Scientist: The binder, an antibody Fv, covers a patch of strands and loops rich in charged side chains on a PaaI family thioesterase from Planctomycetota.

The target is: MTAESTPNNPPPQRDWAQNRFATLLHLPPLEMRDGGARMEFVVEEIHLRPGGVVHGGVFATVLDTVTGYVGYIVGPPNHEVLTMQLNVNMTSTAKLGDRLIATAKALHSGRRTAVVHGELRRDDGKLLATGSATLFYVKGEISS

The starting Fv, numbered sequentially along each chain, is: VH: QVQLKQSDAELVKPGASVKISCKASGYDFTEYAMHWVKQKPEQGLDWIGYIVADDDSTKYNEKFKDKVTLTADKSSSTASMHLNSLTSEDSAVYFCKRRPSKDAYWGQGTTLTVSS VL: DILMTQSHKFMSTSVGDRVSITCKASQDISKNVAWYQQKPGRSPKVLIYSASIRDTGVPDRFTGSGSGTDFTLTISNVQSEDLTDYFCQQLYDFPFTFGVGTKLELK

Modelled complex:
């Protein structure tokens, strides 16, 4: 996909540490890239389920985070974004010490809604999960 | 023990095509991507791309996209790089490697010589 | 493409010395750098990944440091077998580009 979404909003100015769920999971700040978002992290013990592989909920959290961030960036000004649907297909597992890279790009951005695609890959390129998010825009500031 | 054994050196004519193979052993071939790197003497290293044998997904450096095709055969645990329309600029040592850095293993290299 | 610059193609040192090889990225790549050693006629061997993590079996005298754009491979107590080529590679974004290399030579 060579087409890129044009950002409508600046990156959030909030301290990443205020993102308490991401901080709990030791997830680092996202970064903006070519009209999309990217997050990378290394799998730690806190991410594992019994059996030594990454918990599927971690994949879902990461994909929700990167897709929501893109939705906010490409959305109308003075709106908050809400996830209305998140579909996650988990295609492979990850292990302690693996470096994982989540990316997201908007497929559609309208006045009321957005559709954002996300992928989670290990640093060698292997696909671990895909995400599809339908986002809804609400006027005003939910967090303020 | 992880091993990557590459095919023998090749001497080929300009305009021809060649296949360089990389046979993996000692691990589940579908668990890790296979990356390819080109090295010319005196000019350093170029990353070519990768293939994931699990789903045949690929990524190519745009520099090589029209030159190289990557394939993987799960039944023989063999990754292959196909180079077309060879010129003297394609003369190099080509390496396969498992993953880019963590737990990386390299093949021994395959020397390709394109003689005029 | 992200350019990786190793400013010194050649560096001279003596056995027992400490030497630092540098690599600069054309943009912020966080800690997404690997360092490789390559002896003549051999395949490259990874020494350091994620800027500072030593690969299994790599001697303690090899250390990596840096974040952002500036990265350093330091070899303490240089041994004769260390007098060879060193490359950096960024692993932040495709294509995964390499520096041109630095050859470490006997003074």
């Amino acid at each position: 996909m060579t087409a890129e979404s044009t950002p409508n909003n600046p990156p959030p100015q909030r301290d990443w540490a205020q993102n308490r769920f991401a901080t709990l999971l030791h997830l680092p700040p996202l970064e903006m890239r070519d009209g999309g978002a990217r997050m990378e992290f290394v799998v730690e013990e806190i991410h594992l389920r019994p059996g030594g592989v990454v918990h599927g909920g971690v994949f879902a959290t990461v994909l929700d985070t990167v897709t929501g961030y893109v939705g906010y960036i490409v959305g109308p000004p003075n709106h908050e974004v809400l996830t209305m649907q998140l579909n996650v297909n988990m295609t492979s597992t990850a292990k302690l010490g693996d470096r994982l890279i989540a990316t997201a790009k908007a497929l559609h951005s309208g006045r009321r809604t957005a559709v954002v695609h996300g992928e989670l890959r290990r640093d060698d390129g292997k696909l671990l999960a895909t995400g599809s998010a339908t986002l809804f825009y609400v006027k005003g500031e939910i967090s303020s | 023990q992880v091993q990557l054994k590459q095919s023998d050196a090749e001497l080929v004519k300009p305009g021809a095509s060649v296949k360089i193979s990389c046979k993996a052993s000692g691990y589940d071939f579908t668990e890790y991507a296979m990356h390819w790197v080109k090295q010319k003497p005196e000019q350093g290293l170029d990353w070519i791309g990768y293939i994931v044998a699990d789903d045949d997904s690929t990524k190519y450096n745009e520099k090589f996209k029209d030159k190289v095709t990557l394939t993987a055969d799960k039944s023989s645990s063999t990754a292959s790089m196909h180079l077309n329309s060879l010129t003297s600029e394609d003369s190099a040592v080509y390496f396969c490697k498992r993953r880019p850095s963590k737990d990386a293993y390299w093949g021994q290299g395959t020397t390709l010589t394109v003689s005029s | 493409d992200i350019l990786m610059t190793q400013s010194h193609k050649f560096m001279s040192t003596s056995v027992g010395d400490r030497v630092s090889i540098t690599c600069k990225a054309s943009q912020d790549i966080s800690k997404n750098v690997a360092w490789y050693q390559q002896k003549p006629g051999r395949s490259p061997k990874v020494l350091i990944y994620s800027a500072s993590i030593r690969d299994t079996g790599v001697p303690d005298r090899f250390t990596g440091s840096g974040s952002g754009t500036d990265f350093t491979l330091t070899i303490s107590n240089v041994q004769s077998e260390d007098l060879t080529d060193y490359f950096c590679q960024q692993l932040y974004d495709f294509p995964f580009t390499f520096g041109v290399g630095t050859k470490l030579e006997l003074k």

How do they meet?

Colleague: Every structure and outcome here is a computed prediction, with no assay behind it. The heavy chain covers target Arg122 through Lys126, while the light chain reaches target Glu31, Arg33, Arg38, Glu40 and Arg99.

Scientist: What happens with heavy Y32K and light F96M?

Colleague: The model makes binding far less likely. Heavy Tyr32 in CDR-H1 rests against target Arg122, and light Phe96 grazes target Asp123. Lysine might repel that arginine, but the design has no reliable pose, and either swap could be responsible.

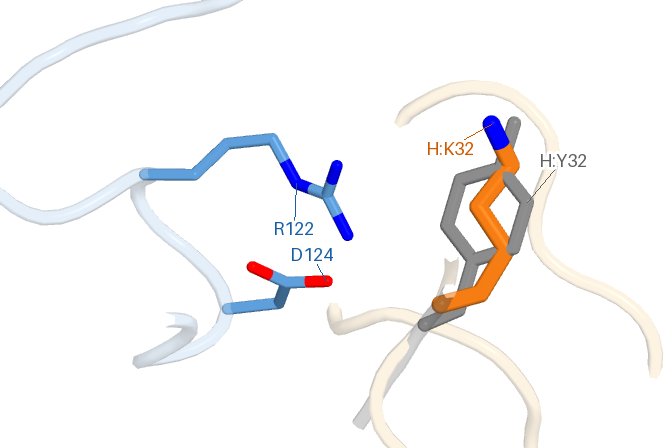
Heavy Y32K near target Arg122 and Asp124, with the old side chain gray, the new orange and the target blue. These views use one predicted model apiece and draw its polar contacts as dashes; the text counts only contacts that most of the models share.

Scientist: And heavy D54Q?

Colleague: It is far less likely to bind, by the model. Heavy Asp54 in CDR-H2 forms a salt bridge with target Lys126. With neutral glutamine no clear pose emerges, suggesting that the charge matters. The start remains the working design.

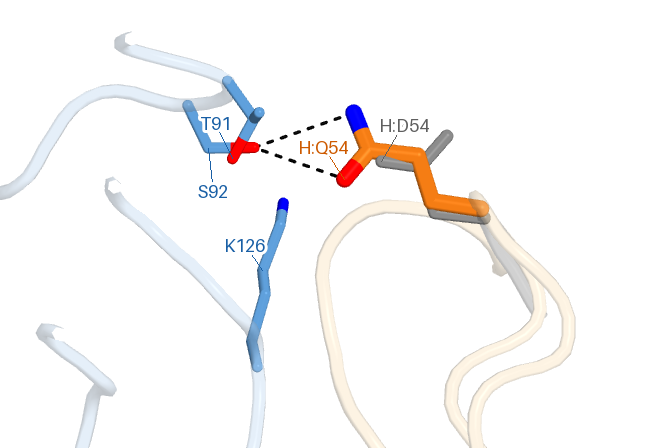
Heavy D54Q beside target Ser92 and Lys126.

Scientist: What about light S30K?

Colleague: Predicted binding becomes more likely, so this is now the working design. Light Ser30 in CDR-L1 only brushes target Glu40, whereas the longer, positive lysine forms a salt bridge with target Glu31, which plausibly explains the gain.

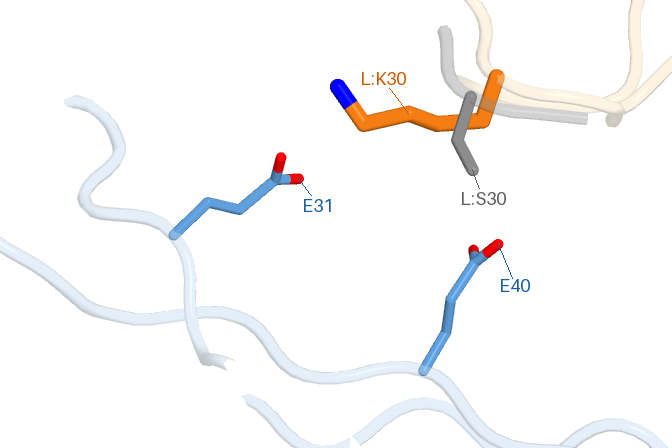
Light S30K with target Glu31 and Glu40.

Scientist: Suppose heavy D54Q comes with light N32Q?

Colleague: That design is modelled as far less likely to bind. In the working design, light Asn32 hydrogen-bonds to target Glu40 and Arg99, while heavy Asp54 only skims target Lys126. The glutamines cannot be placed confidently. Since D54Q already hurts alone, this says little about N32Q.

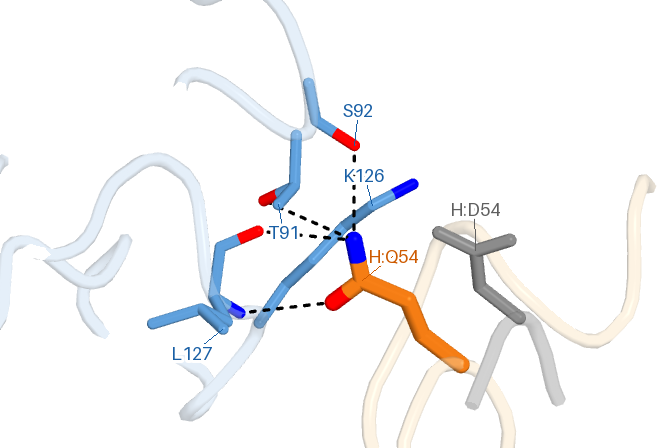
Heavy D54Q near target Ser92, Lys126 and Leu127.

Scientist: How do heavy R99S and K102S fare?

Colleague: They leave binding far less likely in the model. In CDR-H3, heavy Arg99 makes salt bridges with target Asp98 and Asp123, though it lies near the like charge of target Arg122. Heavy Lys102 leans on target Gly97. Short serines probably cannot replace those contacts, but there is no dependable pose to check.

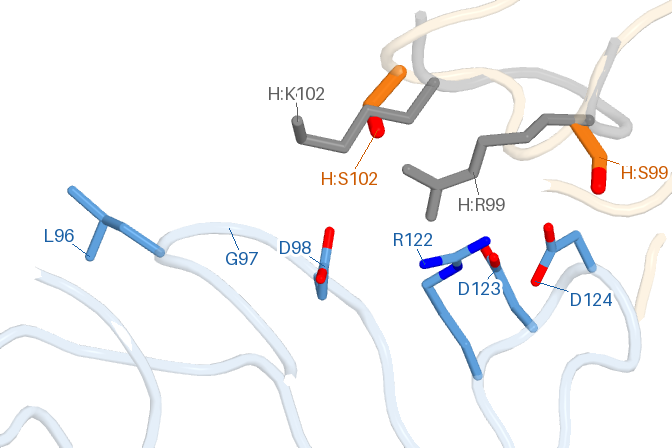
Heavy R99S and K102S overlaid on the earlier pose, with target Gly97, Asp98 and Asp123.

Scientist: And heavy Y32F with heavy D55A?

Colleague: The prediction is that this is far less likely to bind. The ring against target Arg122 loses its hydroxyl, and heavy Asp55, just touching target Leu127, loses its charge. The new pose is uncertain, and the old contacts do not explain so large a drop.

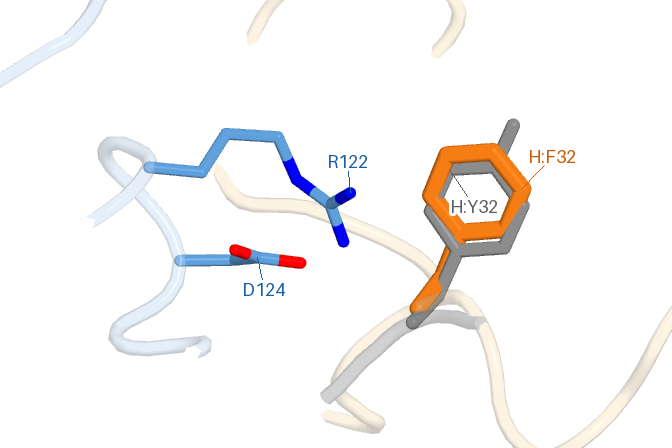
Heavy Y32F beside target Arg122 and Asp124.

Scientist: What of heavy Y50F plus light N32S?

Colleague: Binding is far less likely, by the model. Heavy Phe50 lies against target Gly125 as tyrosine does, and light Ser32 keeps the hydrogen bonds to target Glu40 and Arg99. Elsewhere, light Tyr92 loses its packing against target Arg33, which may contribute but hardly explains the whole loss.

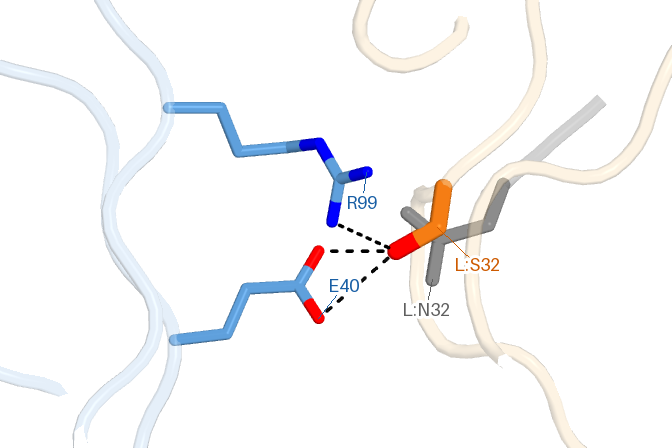
Light N32S with target Glu40 and Arg99.

Scientist: What do heavy Y32R and D55S do?

Colleague: The computed chance of binding falls steeply, and no trustworthy pose remains. Arginine replaces the ring against target Arg122 with a like charge, while serine replaces the aspartate near target Leu127. Every replacement of heavy Tyr32 so far fares badly, so tyrosine itself may matter, though each comes with a second swap.

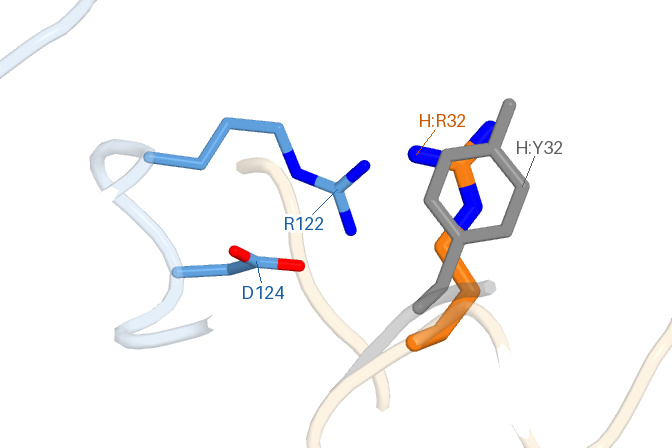
Heavy Y32R near target Arg122 and Asp124.

Scientist: How about heavy V52L with light V33L?

Colleague: The model finds it far less likely to bind. Heavy Val52 sits against target Lys126, and light Val33 has no stable target contact. Leucine might crowd that lysine or disturb CDR-L1, but without a settled pose both are guesses.

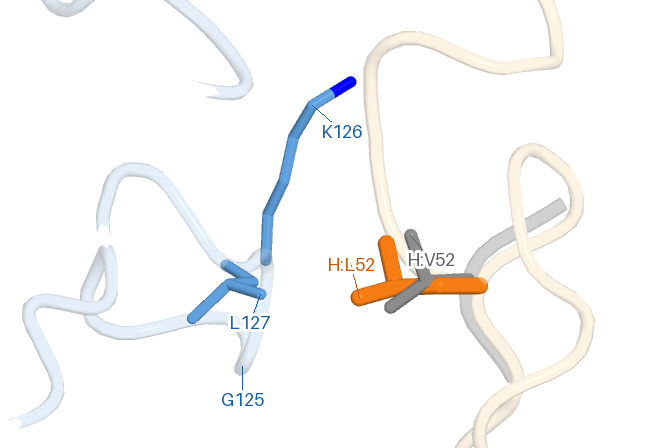
Heavy V52L with target Gly125, Lys126 and Leu127.

Scientist: And heavy V52W with heavy P100H?

Colleague: Predicted binding is far less likely. Heavy Val52 and Pro100 flank the same target loop, with the proline against target Asp123 and Asp124. Larger rings may not fit there, although their placement is unresolved. The working design still carries only light S30K.

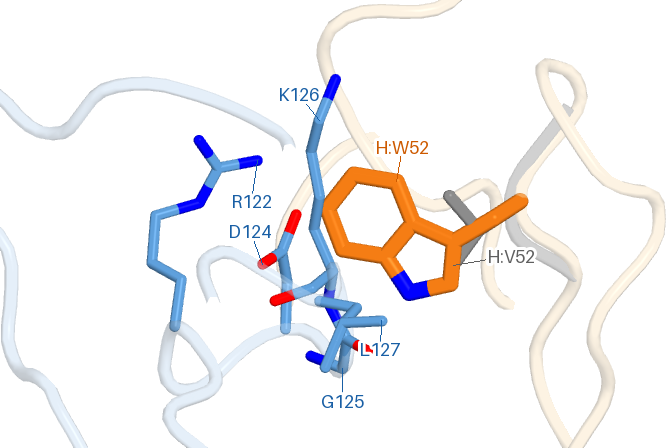
Heavy V52W overlaid on the earlier pose, near target Gly125 and Lys126.

Scientist: What comes of light N32W and L91H?

Colleague: This design is more likely to bind, by the model, and both swaps carry forward. Light Trp32 keeps a hydrogen bond to target Glu40, gives up the one to target Arg99, and packs against both. Light His91 makes a backbone hydrogen bond to that arginine, where leucine has no lasting contact. Light Lys30 also gains a salt bridge to target Glu40, and light Tyr92 a backbone hydrogen bond to target Arg99. A broad ring suits arginine's flat charged group, but neither swap can be credited alone.

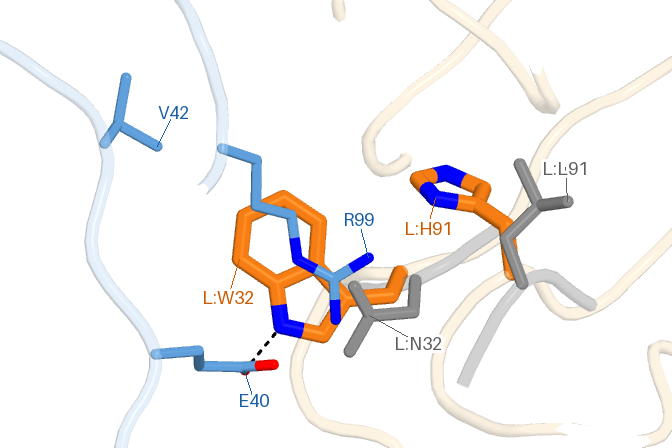
Light N32W and L91H with target Glu40, Val42 and Arg99.

Scientist: What about heavy V52L with light Y92P?

Colleague: Binding becomes far less likely in the prediction, with no convincing pose. Light Tyr92 in CDR-L3 hydrogen-bonds to target Glu31 and Arg33, with backbone bonds to target Arg38 and Arg99. Proline lacks both the hydroxyl and a backbone NH, so it could break that network. Leucine beside target Lys126 may also cost something.

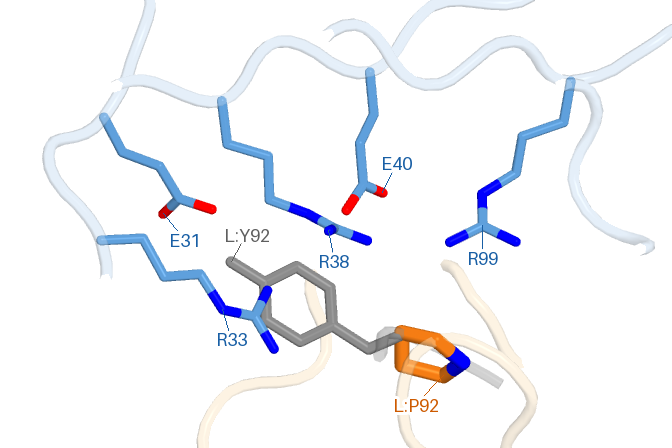
Light Y92P among target Glu31, Arg33, Arg38 and Arg99.

Scientist: And heavy R99N with heavy A104P?

Colleague: The model rates it more likely to bind, and both swaps join the working design. Heavy Asn99 has no steady target contact, so the salt bridges to target Asp98 and Asp123 go, but so does the like charge near target Arg122. Neither alanine nor proline at heavy 104 holds a contact, though proline may stiffen CDR-H3. Charge relief cannot be the whole story, since the design with heavy R99S removes that charge too.

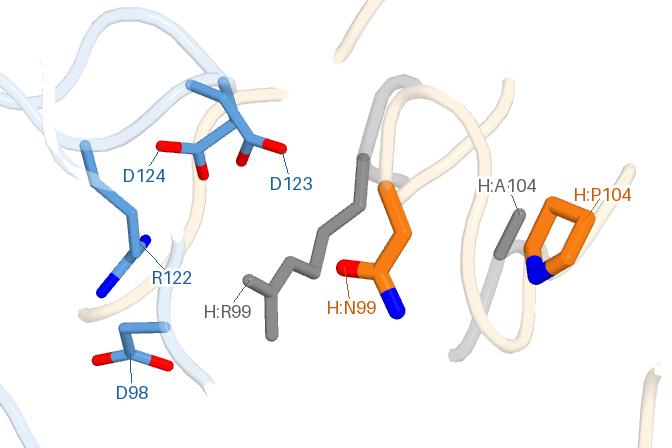
Heavy R99N and A104P with target Asp98, Arg122 and Asp123.

Scientist: What does light F94K do?

Colleague: It makes modelled binding less likely and is not kept. Light Phe94 lightly touches target Asp123, Asp124 and Gly125. Lysine finds no stable contact despite the nearby acids, so it seems to give up the ring's fit for nothing.

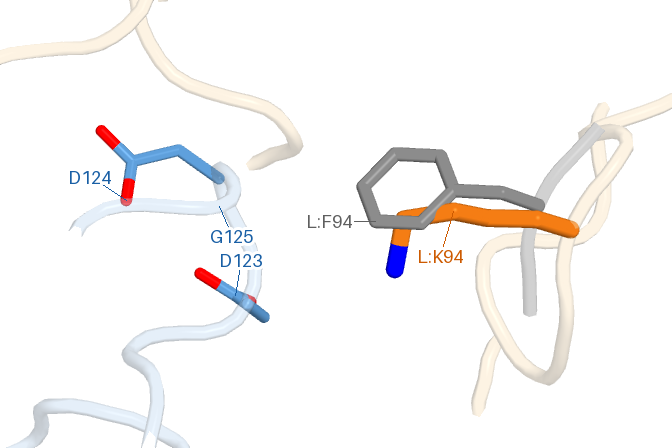
Light F94K beside target Asp123, Asp124 and Gly125.

Scientist: Which design is best overall?

Colleague: The one with light S30K, N32W and L91H and heavy R99N and A104P, which the model finds far more likely to bind than the start.

Its sequence is: VH: QVQLKQSDAELVKPGASVKISCKASGYDFTEYAMHWVKQKPEQGLDWIGYIVADDDSTKYNEKFKDKVTLTADKSSSTASMHLNSLTSEDSAVYFCKRNPSKDPYWGQGTTLTVSS VL: DILMTQSHKFMSTSVGDRVSITCKASQDIKKWVAWYQQKPGRSPKVLIYSASIRDTGVPDRFTGSGSGTDFTLTISNVQSEDLTDYFCQQHYDFPFTFGVGTKLELK

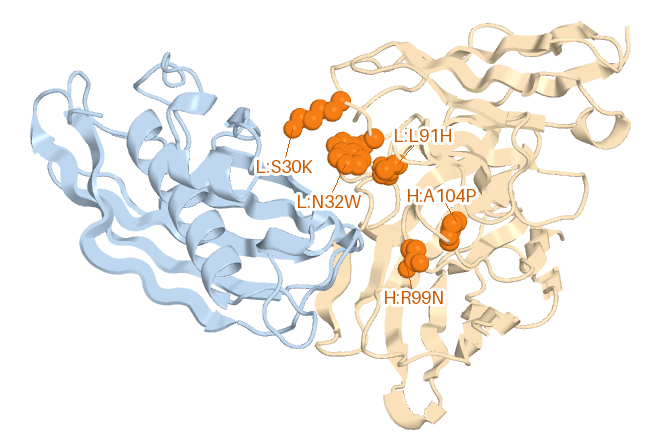
The final complex, with the target pale blue, the binder pale orange and the changed side chains as orange spheres.

Scientist: So what does this target want?

Colleague: On the light chain, the predictions favor a positive Lys30 for target Glu31 and Glu40, and aromatic Trp32 together with His91 at target Arg99. They keep light Tyr92 for its hydrogen bonds and acidic light Asp93 for target Arg33.

On the heavy chain, they favor keeping CDR-H1's backbone hydrogen bonds, Tyr32 against target Arg122, and His35 and Tyr50 at target Asp124 and Gly125. Heavy Val52 and Pro100 stay compact, Asp54 stays acidic, and Asn99 comes paired with Pro104. They argue against glutamine at heavy 54 and lysine at light 94. Less certainly, because those swaps come in pairs, they disfavor replacing heavy Tyr32, adding bulk around the target loop, or putting proline at light 92.